Researcher: The target is the bacterial recombination protein RecR.

Target sequence: MYYPEPVALLINELAKLPGIGPKTAQRLAFYLINSPPETARKLAQVILDARDKIRFCTTCFNLTDTDLCGICQDKKRNQQTICVVQEPKDIVAIEKSQSYKGLYHSLNGALSPIDGVGPEDLTIHKLLKRLEGGQVIEVILATNSNVEGDATALYLAQLIKPLGVKVTRLAYGLPVGAHLEYTDAVTLTKALEGRQEVEEK

Starting minibinder: GEEEDEEEEERLEYNIKEGFKAYFFYVDRAERKFRKIFESGKKPTDKQWKSMEDFLEFVEIFSRIMKRQIRRRERLRRRRRRRRQ

Structure prediction before any mutation:
Amino acid sequence: MYYPEPVALLINELAKLPGIGPKTAQRLAFYLINSPPETARKLAQVILDARDKIRFCTTCFNLTDTDLCGICQDKKRNQQTICVVQEPKDIVAIEKSQSYKGLYHSLNGALSPIDGVGPEDLTIHKLLKRLEGGQVIEVILATNSNVEGDATALYLAQLIKPLGVKVTRLAYGLPVGAHLEYTDAVTLTKALEGRQEVEEK
Amino acid sequence: GEEEDEEEEERLEYNIKEGFKAYFFYVDRAERKFRKIFESGKKPTDKQWKSMEDFLEFVEIFSRIMKRQIRRRERLRRRRRRRRQ
């Protein structure tokens, strides 16, 4: 419109990104234009490199620039446990906790009747291949705590339990520091369903 | 003991039954997609061929593992019958 065409094109492309509105796109566009040219060149090159070099790990479908991701290559990790997630970004989230020392498997989606996503559209056959060898004794289902994630977890449990592998589901509860008054109903329901007996010695 | 064997047999029976339900859900969906491809008269794309290969692999793997679990159930049934004799 009032902007020179290259500026208008940049704003329009940035506005297409999820979570980026027209005002934010405009602000980002002018930041790049007013920065040293190397800033824009480096950003553009990194975008192209990521699109060109990033692939899925051949075993677990994590994001990687190699055939096997660093987690799958790490023989110090517990080879008997696989944590199943919906997407590679969930692996990053769990790794930040530093509380899990086993392997992962990314489904790269979840069951969704509305979107027409069935088990044949996920990486389930590769997960079964990993289980066939008998080394894995536990599968941890870490799909999202929502309708689609719960349905995916239920389906996987049905499919995997008869194979002789222990199947567990992440426990959900109140966030640290949460006040019951301000906690939403779904979170409270999940916390009550997952309540634990207080054990005595 | 007898109580542990009874619980294990019930668990195996339930897990085998539920596993086949999950297996047939996968098979039904995959088969419908492949039937549509063949009825179209067009050559399958590379992605469609890979999906067919993935389906065959799933069937083979699930079948092998499930056969082992069915044999385990049968051994347990035989052991329980002997204890009652």
């Amino acid at each position: 419109m009032y902007y020179p065409e290259p500026v208008a094109l940049l704003i329009n492309e940035l506005a297409k990104l999820p979570g980026i509105g027209p005002k934010t796109a405009q602000r980002l566009a002018f930041y790049l234009i007013n920065s040293p040219p190397e800033t824009a060149r480096k950003l553009a090159q990194v975008i192209l490199d990521a699109r060109d070099k990033i692939r899925f790990c051949t075993t677990c479908f994590n994001l990687t620039d190699t055939d096997l991701c660093g987690i799958c290559q790490d023989k110090k990790r517990n080879q008997q446990t696989i944590c199943v997630v919906q997407e590679p970004k969930d692996i990053v989230a769990i790794e930040k906790s530093q509380s899990y020392k086993g392997l992962y498997h990314s489904l790269n989606g979840a069951l969704s009747p509305i979107d027409g996503v069935g088990p044949e559209d996920l990486t389930i056959h590769k997960l079964l291949k990993r289980l066939e060898g008998g080394q894995v004794i536990e599968v941890i289902l870490a799909t999202n705590s929502n309708v689609e994630g719960d349905a995916t977890a239920l389906y996987l449990a049905q499919l995997i339990k008869p194979l002789g592998v222990k199947v567990t589901r992440l426990a959900y509860g109140l966030p640290v520091g949460a006040h019951l008054e301000y906690t939403d109903a779904v979170t409270l329901t999940k916390a009550l369903e997952g309540r634990q007996e207080v054990e005595e010695k | 003991g007898e109580e542990e064997d009874e619980e294990e047999e019930e668990r195996l029976e339930y897990n085998i039954k539920e596993g086949f339900k999950a297996y047939f859900f996968y098979v039904d969906r995959a088969e419908r997609k492949f039937r549509k491809i063949f009825e179209s008269g067009k050559k399958p794309t590379d992605k469609q061929w890979k999906s067919m290969e993935d389906f065959l692999e799933f069937v083979e793997i699930f079948s092998r593992i499930m056969k082992r679990q069915i044999r385990r159930r049968e051994r347990l049934r035989r052991r329980r019958r002997r204890r009652r004799q």

Modeller: All structures and binding effects here are computed by a model, not measured.

Researcher: The first design changes binder alanine 22 to aspartate and tyrosine 23 to phenylalanine. In the first helix, Ala22 lies against target Tyr155, Gln158 and Leu159, with a backbone hydrogen bond to Tyr155, while Tyr23 grazes Leu159. Suppose I claim this beats the starting design. Do you agree?

Modeller: I disagree; it is predicted to bind far worse, and the model cannot place it confidently. A charge in Ala22's snug, largely nonpolar site is a plausible cause, but the replacements are not separated.

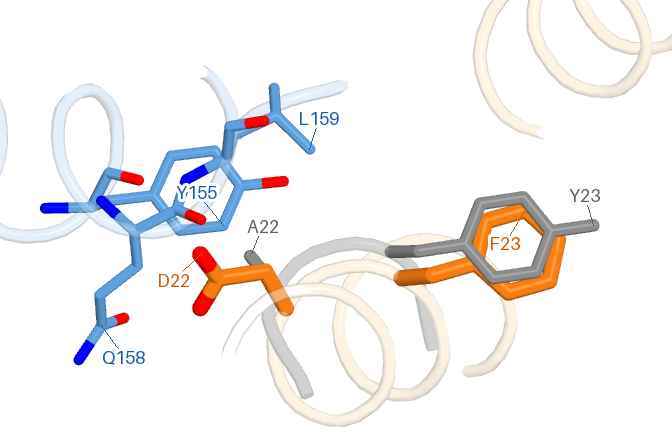
Alanine 22 to aspartate and tyrosine 23 to phenylalanine, overlaid on the earlier pose, with old side chains gray, new ones orange and target Tyr155, Gln158 and Leu159 blue. Only one of the repeated predictions is pictured each time, with dashes for its possible hydrogen bonds; some don't hold up in repeat predictions, and the text doesn't count them.

Researcher: Take glutamate 18 to lysine with tyrosine 26 to serine. Glu18 hydrogen-bonds to target Gln158, and Tyr26 rests on target Pro119 and Glu120. Does this improve or spoil binding?

Modeller: It spoils predicted binding badly. Lys18 only brushes Gln158, and Ser26 hydrogen-bonds to target Tyr155. Binder Ala22 loses its hydrogen bond, and binder Phe58 leaves target His125. Either replacement could be responsible.

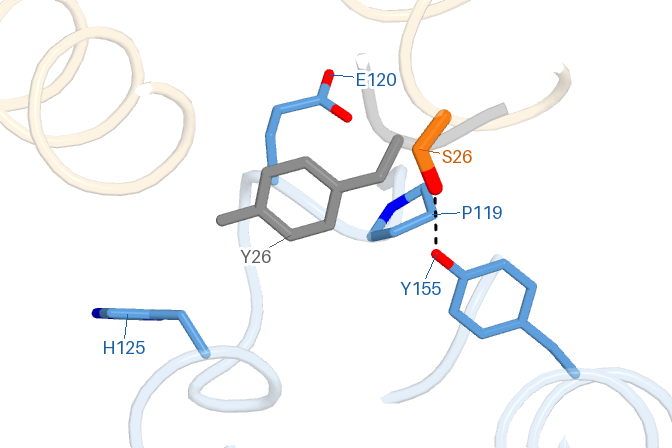
Tyrosine 26 to serine, with target Pro119, Glu120, His125 and Tyr155.

Researcher: How would binding shift with tyrosine 26 to serine alone, taking the ring off target Pro119 and Glu120?

Modeller: It would likely weaken greatly, so this replacement is harmful by itself. Ser26 again bonds to target Tyr155, and binder Ala22 again loses that bond. A small hydroxyl apparently cannot replace a broad ring against proline.

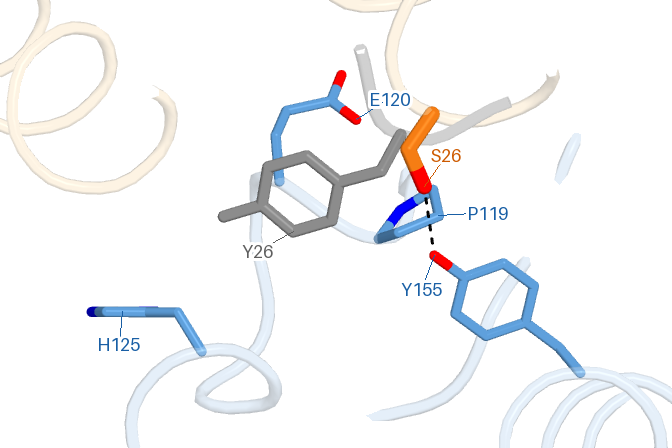
Tyrosine 26 to serine alone, with target Pro119, Glu120, His125 and Tyr155.

Researcher: Binder Asn15, in the first helix, sits against target Lys161 and Pro162. What comes of asparagine 15 to phenylalanine?

Modeller: A large predicted reduction, with no dependable binding arrangement. The ring may be too bulky or too nonpolar for this spot.

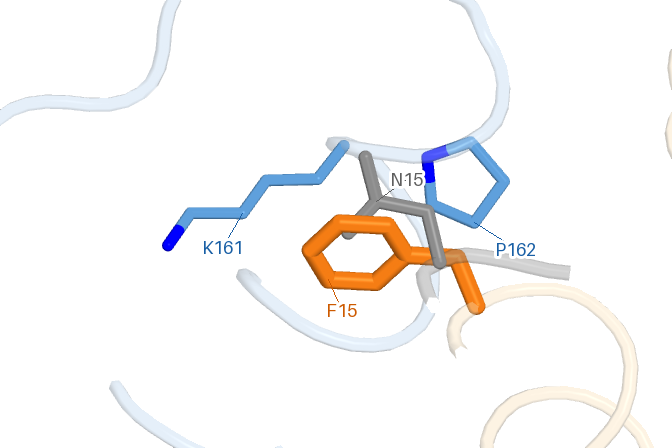
Asparagine 15 to phenylalanine, with target Lys161 and Pro162.

Researcher: Another design pairs asparagine 15 to serine, at that same site, with phenylalanine 25 to isoleucine. Phe25 contacts target Pro119 and Tyr155. Should it bind worse than the running best?

Modeller: Yes, far worse by prediction, and its placement is uncertain. Both side chains shrink and could lose contact, so I cannot blame just one.

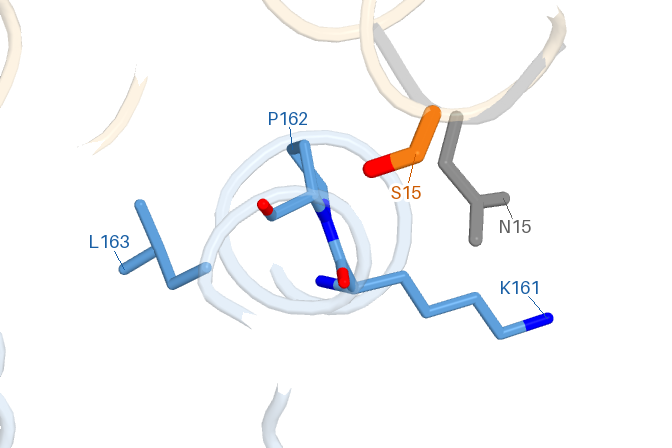
Asparagine 15 to serine, overlaid on the earlier pose, with target Lys161, Pro162 and Leu163.

Researcher: Compare asparagine 15 to valine, again beside target Lys161 and Pro162, with the running best. Which binds more tightly?

Modeller: The running best, by a wide computed margin; the variant finds no reliable position. Valine is close to asparagine in size, so bulk alone cannot explain this site. The polar amide may matter, though the contacts do not show why.

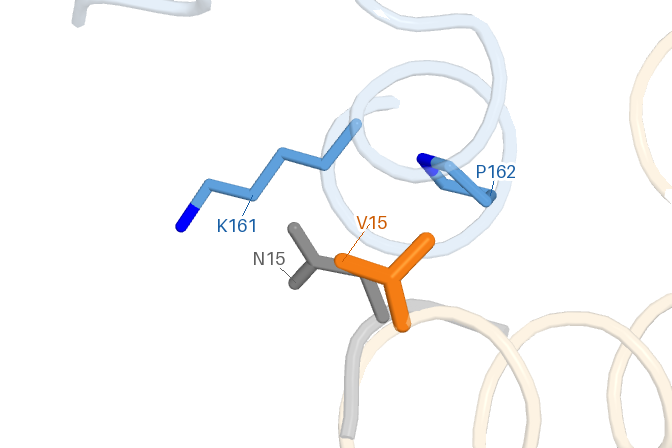
Asparagine 15 to valine, overlaid on the earlier pose, with target Lys161 and Pro162.

Researcher: Consider phenylalanine 25 to tryptophan with arginine 29 to asparagine. Phe25 meets target Pro119 and Tyr155. Arg29 touches target Gly118, hydrogen-bonds to the Gly116 backbone and forms a salt bridge with Glu120. I claim an improvement. Agree?

Modeller: No, predicted binding is about equal, so the starting design stays. Trp25 keeps the old contacts and adds target Leu111, while Asn29 touches only Pro119. Extra ring surface may offset the lost polar bonds, or neither change may matter much.

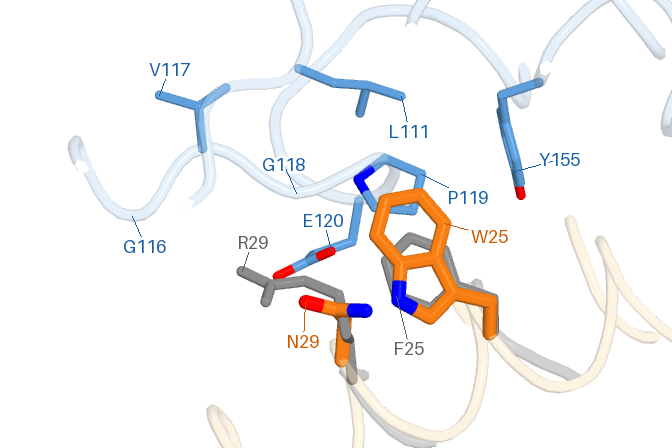
Phenylalanine 25 to tryptophan and arginine 29 to asparagine, with target Leu111, Gly116 through Glu120, and Tyr155.

Researcher: Binder Gly19 is only just within reach of target Gln158, Leu159 and Pro162. Does glycine 19 to alanine help or hurt?

Modeller: It helps predicted binding, and this becomes the running best. Ala19 settles against Pro162, and binder Tyr26 gains target Leu111, Gly118 and Tyr155. Binder Glu18 loses some contact with Gln158, and Ala22 loses Leu159 and its hydrogen bond. The methyl probably fills a small gap, and alanine also favors a helix more than glycine does.

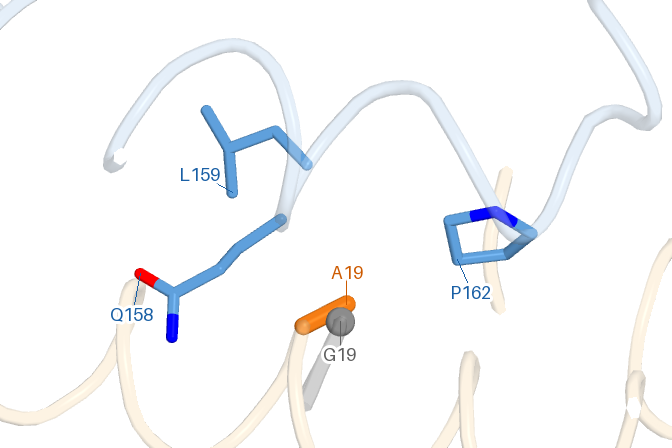
Glycine 19 to alanine, with target Gln158, Leu159 and Pro162.

Researcher: With Ala19 kept, how would glutamate 18 to alanine plus arginine 64 to glutamate shift binding? Glu18 hydrogen-bonds to target Gln158, and Arg64, in the second helix, forms a salt bridge with target Glu132.

Modeller: It would probably weaken sharply, and no convincing complex emerges. Alanine cannot make that side-chain bond, and Glu64 would face a like charge. Either could account for the loss.

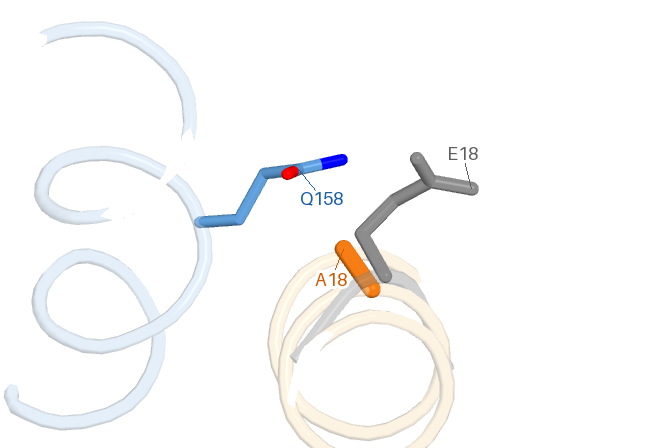
Glutamate 18 to alanine, overlaid on the earlier pose, with target Gln158.

Researcher: In the second helix, Asp54 hydrogen-bonds to target His125, and Ile65 nestles against target Leu128, Glu132 and Leu163. What results from aspartate 54 to asparagine with isoleucine 65 to leucine?

Modeller: A predicted improvement, so both join Ala19 in the running best. Asn54 keeps His125 and adds a hydrogen bond to the backbone of target Glu120, while Leu65 has the same partners as before. Binder Phe58 gains target Ile124, Ile61 and Arg64 press against Glu132, and Ile61 leaves His125. The neutral amide can donate a hydrogen bond and may suit this acidic neighborhood, while leucine suits helices. Neither can take sole credit.

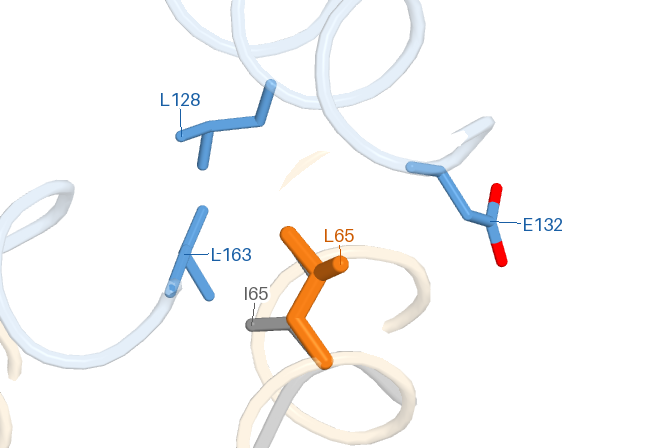
Isoleucine 65 to leucine, with target Leu128, Glu132 and Leu163.

Researcher: Binder Ala30 skims target Glu120, while Glu57 leans on target His125 and forms a salt bridge with Lys126. Should alanine 30 to serine with glutamate 57 to methionine bind worse than the running best?

Modeller: Yes, it is expected to be much worse, with no trustworthy placement. Methionine cannot pair with the lysine's charge, but Ser30 may contribute too.

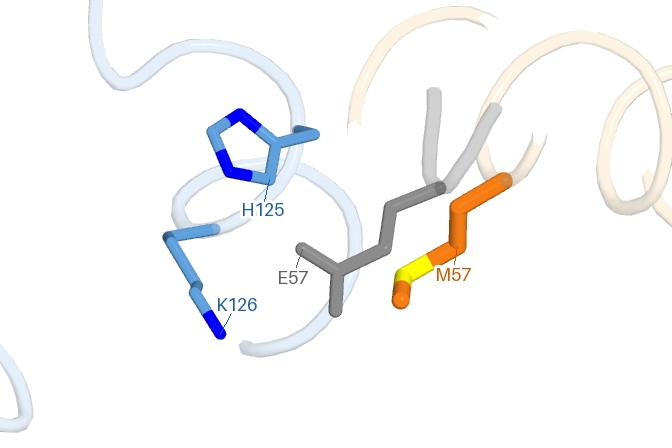
Glutamate 57 to methionine, overlaid on the earlier pose, with target His125 and Lys126.

Researcher: Binder Leu65 sits among target Leu128, Glu132 and Leu163. Which binds more tightly, leucine 65 to tyrosine or the running best?

Modeller: The running best is predicted to, by far, and the variant's position is unresolved. The site accommodates isoleucine and leucine, so a long, rigid ring with a hydroxyl probably does not fit.

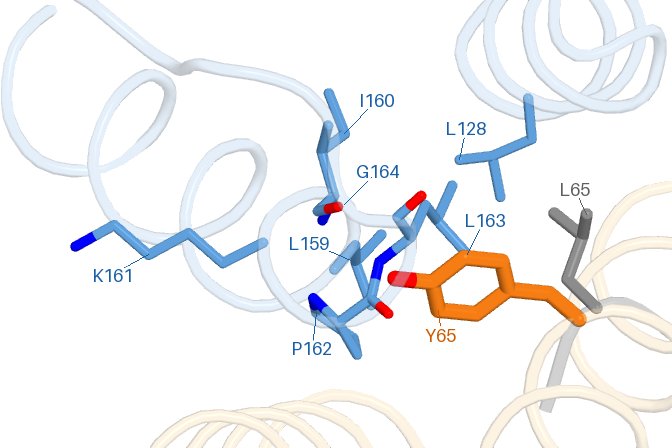
Leucine 65 to tyrosine, overlaid on the earlier pose, with target Leu128 and Leu159 through Gly164.

Researcher: Now take glutamate 57 to asparagine alone, where Glu57 meets target His125 and Lys126. Say I claim it binds better. Do you agree?

Modeller: I disagree; computed binding is far worse. Asn57 still touches His125, but the salt bridge is gone. Binder Asn54 and Glu18 lose their hydrogen bonds to target His125 and Gln158, and binder Leu12 leaves target Pro162. Polarity alone seems insufficient here; the charge and reach of glutamate probably matter.

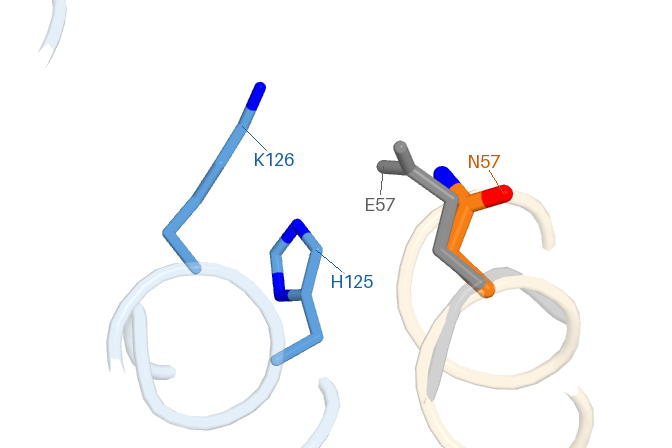
Glutamate 57 to asparagine, with target His125 and Lys126.

Researcher: Does asparagine 15 to serine with glutamine 69 to alanine improve or spoil binding? Asn15 contacts target Lys161 and Pro162, and Gln69 reaches Pro162 and Leu163 from the second helix.

Modeller: It spoils it severely in the prediction, which settles on no clear arrangement. Shortening both may uncover Pro162. That fits the earlier results at position 15, but does not establish that Gln69 is needed.

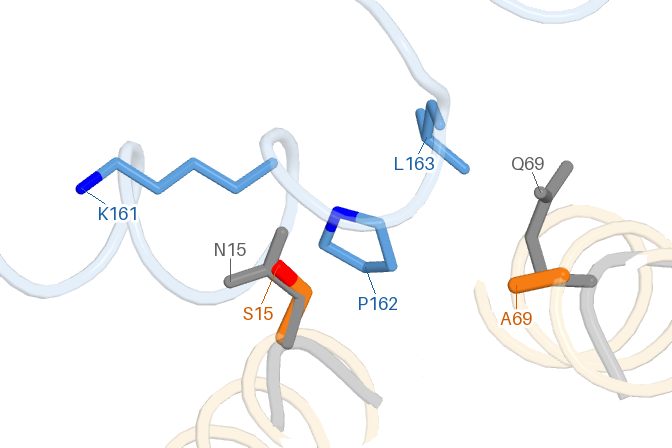
Asparagine 15 to serine and glutamine 69 to alanine, overlaid on the earlier pose, with target Lys161, Pro162 and Leu163.

Researcher: Binder Asn54 hydrogen-bonds to target His125 and the Glu120 backbone. How would asparagine 54 to phenylalanine shift binding?

Modeller: It would likely weaken a great deal, and the model is unsure where the binder sits. Phenylalanine cannot make the hydrogen bonds that aspartate or asparagine offers, and it may crowd the site.

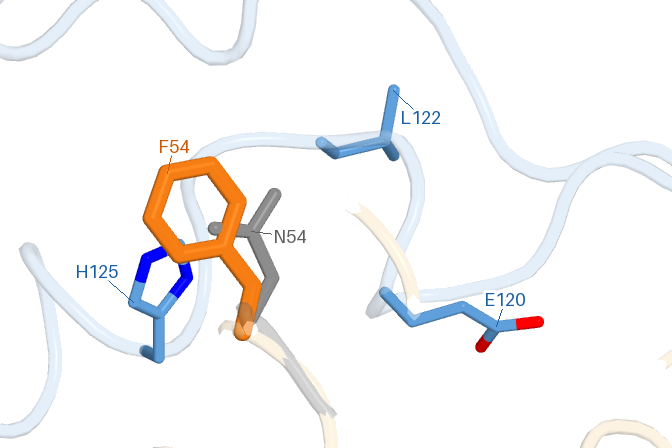
Asparagine 54 to phenylalanine, overlaid on the earlier pose, with target Glu120, Leu122 and His125.

Researcher: What comes of glutamate 57 to leucine with methionine 66 to isoleucine? Glu57 engages target His125 and Lys126, and Met66 lies on target Pro162.

Modeller: A steep predicted reduction, without a credible complex. Every replacement tried at position 57 removes the charge and fares badly, which points to the salt bridge. The effect of Ile66 remains unknown.

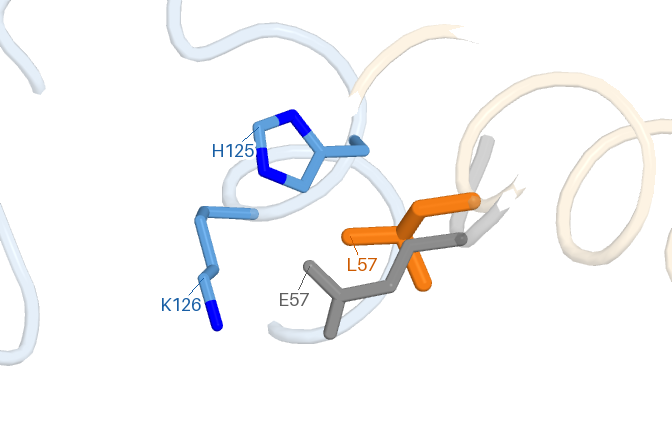
Glutamate 57 to leucine, overlaid on the earlier pose, with target His125 and Lys126.

Researcher: Binder Arg72, further along the second helix, makes only glancing contact with target Pro162. Should arginine 72 to alanine bind worse than the running best?

Modeller: Yes, predicted binding is far worse. Ala72 has no consistent target contact, binder Leu12 and Ala19 leave Pro162, and binder Glu18 loses its bond to target Gln158. Arginine's faint contact does not explain so large an effect.

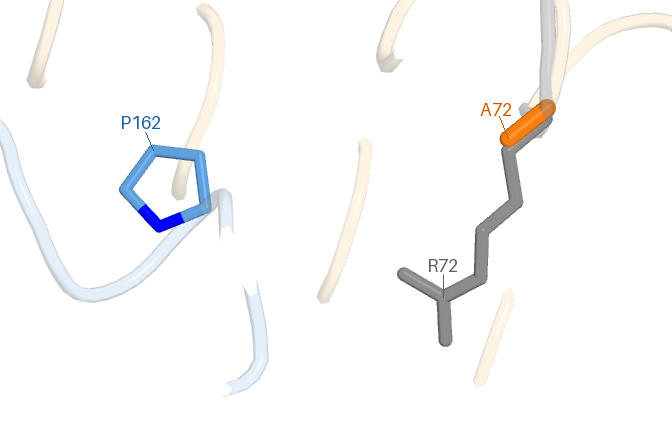
Arginine 72 to alanine, with target Pro162.

Researcher: Binder Tyr26 now spreads over target Leu111, Pro113, Gly118, Pro119 and Tyr155. Which binds more tightly, tyrosine 26 to lysine or the running best?

Modeller: The running best, by a large predicted margin. Lys26 retains only Pro119 and Tyr155. Binder Arg29 leaves Pro113, and binder Lys33 and Glu18 lose hydrogen bonds to the target's Gly116 backbone and Gln158. Like serine, lysine presumably lacks the flat surface this patch favors.

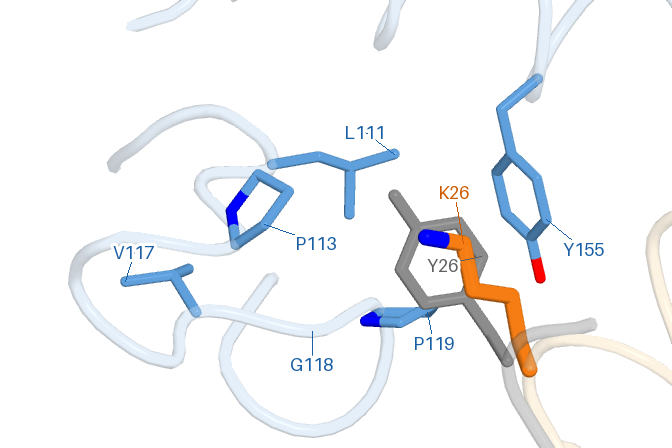
Tyrosine 26 to lysine, with target Leu111, Pro113, Val117, Gly118, Pro119 and Tyr155.

Researcher: Which design is best overall?

Modeller: The one carrying glycine 19 to alanine, aspartate 54 to asparagine and isoleucine 65 to leucine. It is predicted to bind far better than the start, with a confidently modelled interface.

Final sequence: GEEEDEEEEERLEYNIKEAFKAYFFYVDRAERKFRKIFESGKKPTDKQWKSMENFLEFVEIFSRLMKRQIRRRERLRRRRRRRRQ

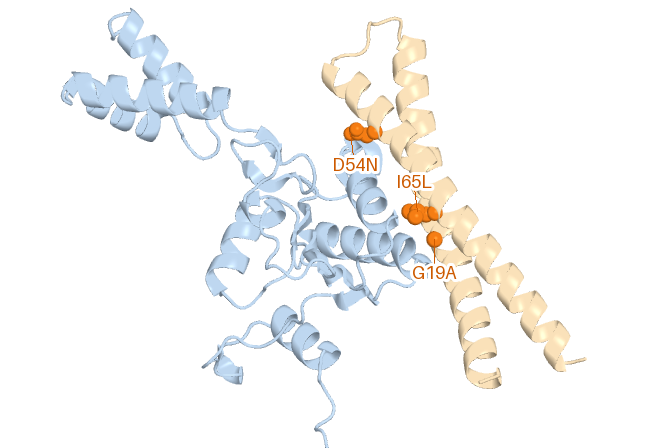
The final complex, with the target pale blue, the binder pale orange and the side chains that differ from the start as orange spheres.

Researcher: What does this target want from a binder?

Modeller: On the binder's first helix, the predictions favor a broad ring, Tyr26, over the target surface around Pro119 and Tyr155. They favor Asn15 and a small Ala19 by target Pro162. Ala22 and Glu18 beside target Gln158 look worth keeping, though they were changed only in pairs.

On the second helix, binder Phe58, Ile61, Phe62 and Leu65 cover the nonpolar patch of target Leu128, Leu159 and Leu163, though only position 65 was varied. Around it, the predictions favor a small hydrogen-bonding residue, Asn54, near target Glu120 and His125, and an acidic Glu57 facing target Lys126. Binder Lys33 pairs with target Glu120 and Asp121, and binder Arg64 and Arg68 with target Glu132.

The predictions argue against large rings at binder positions 15, 54 and 65, valine at 15, losing the ring at 26 or the charge at 57, and trimming Arg72 merely because it looks peripheral.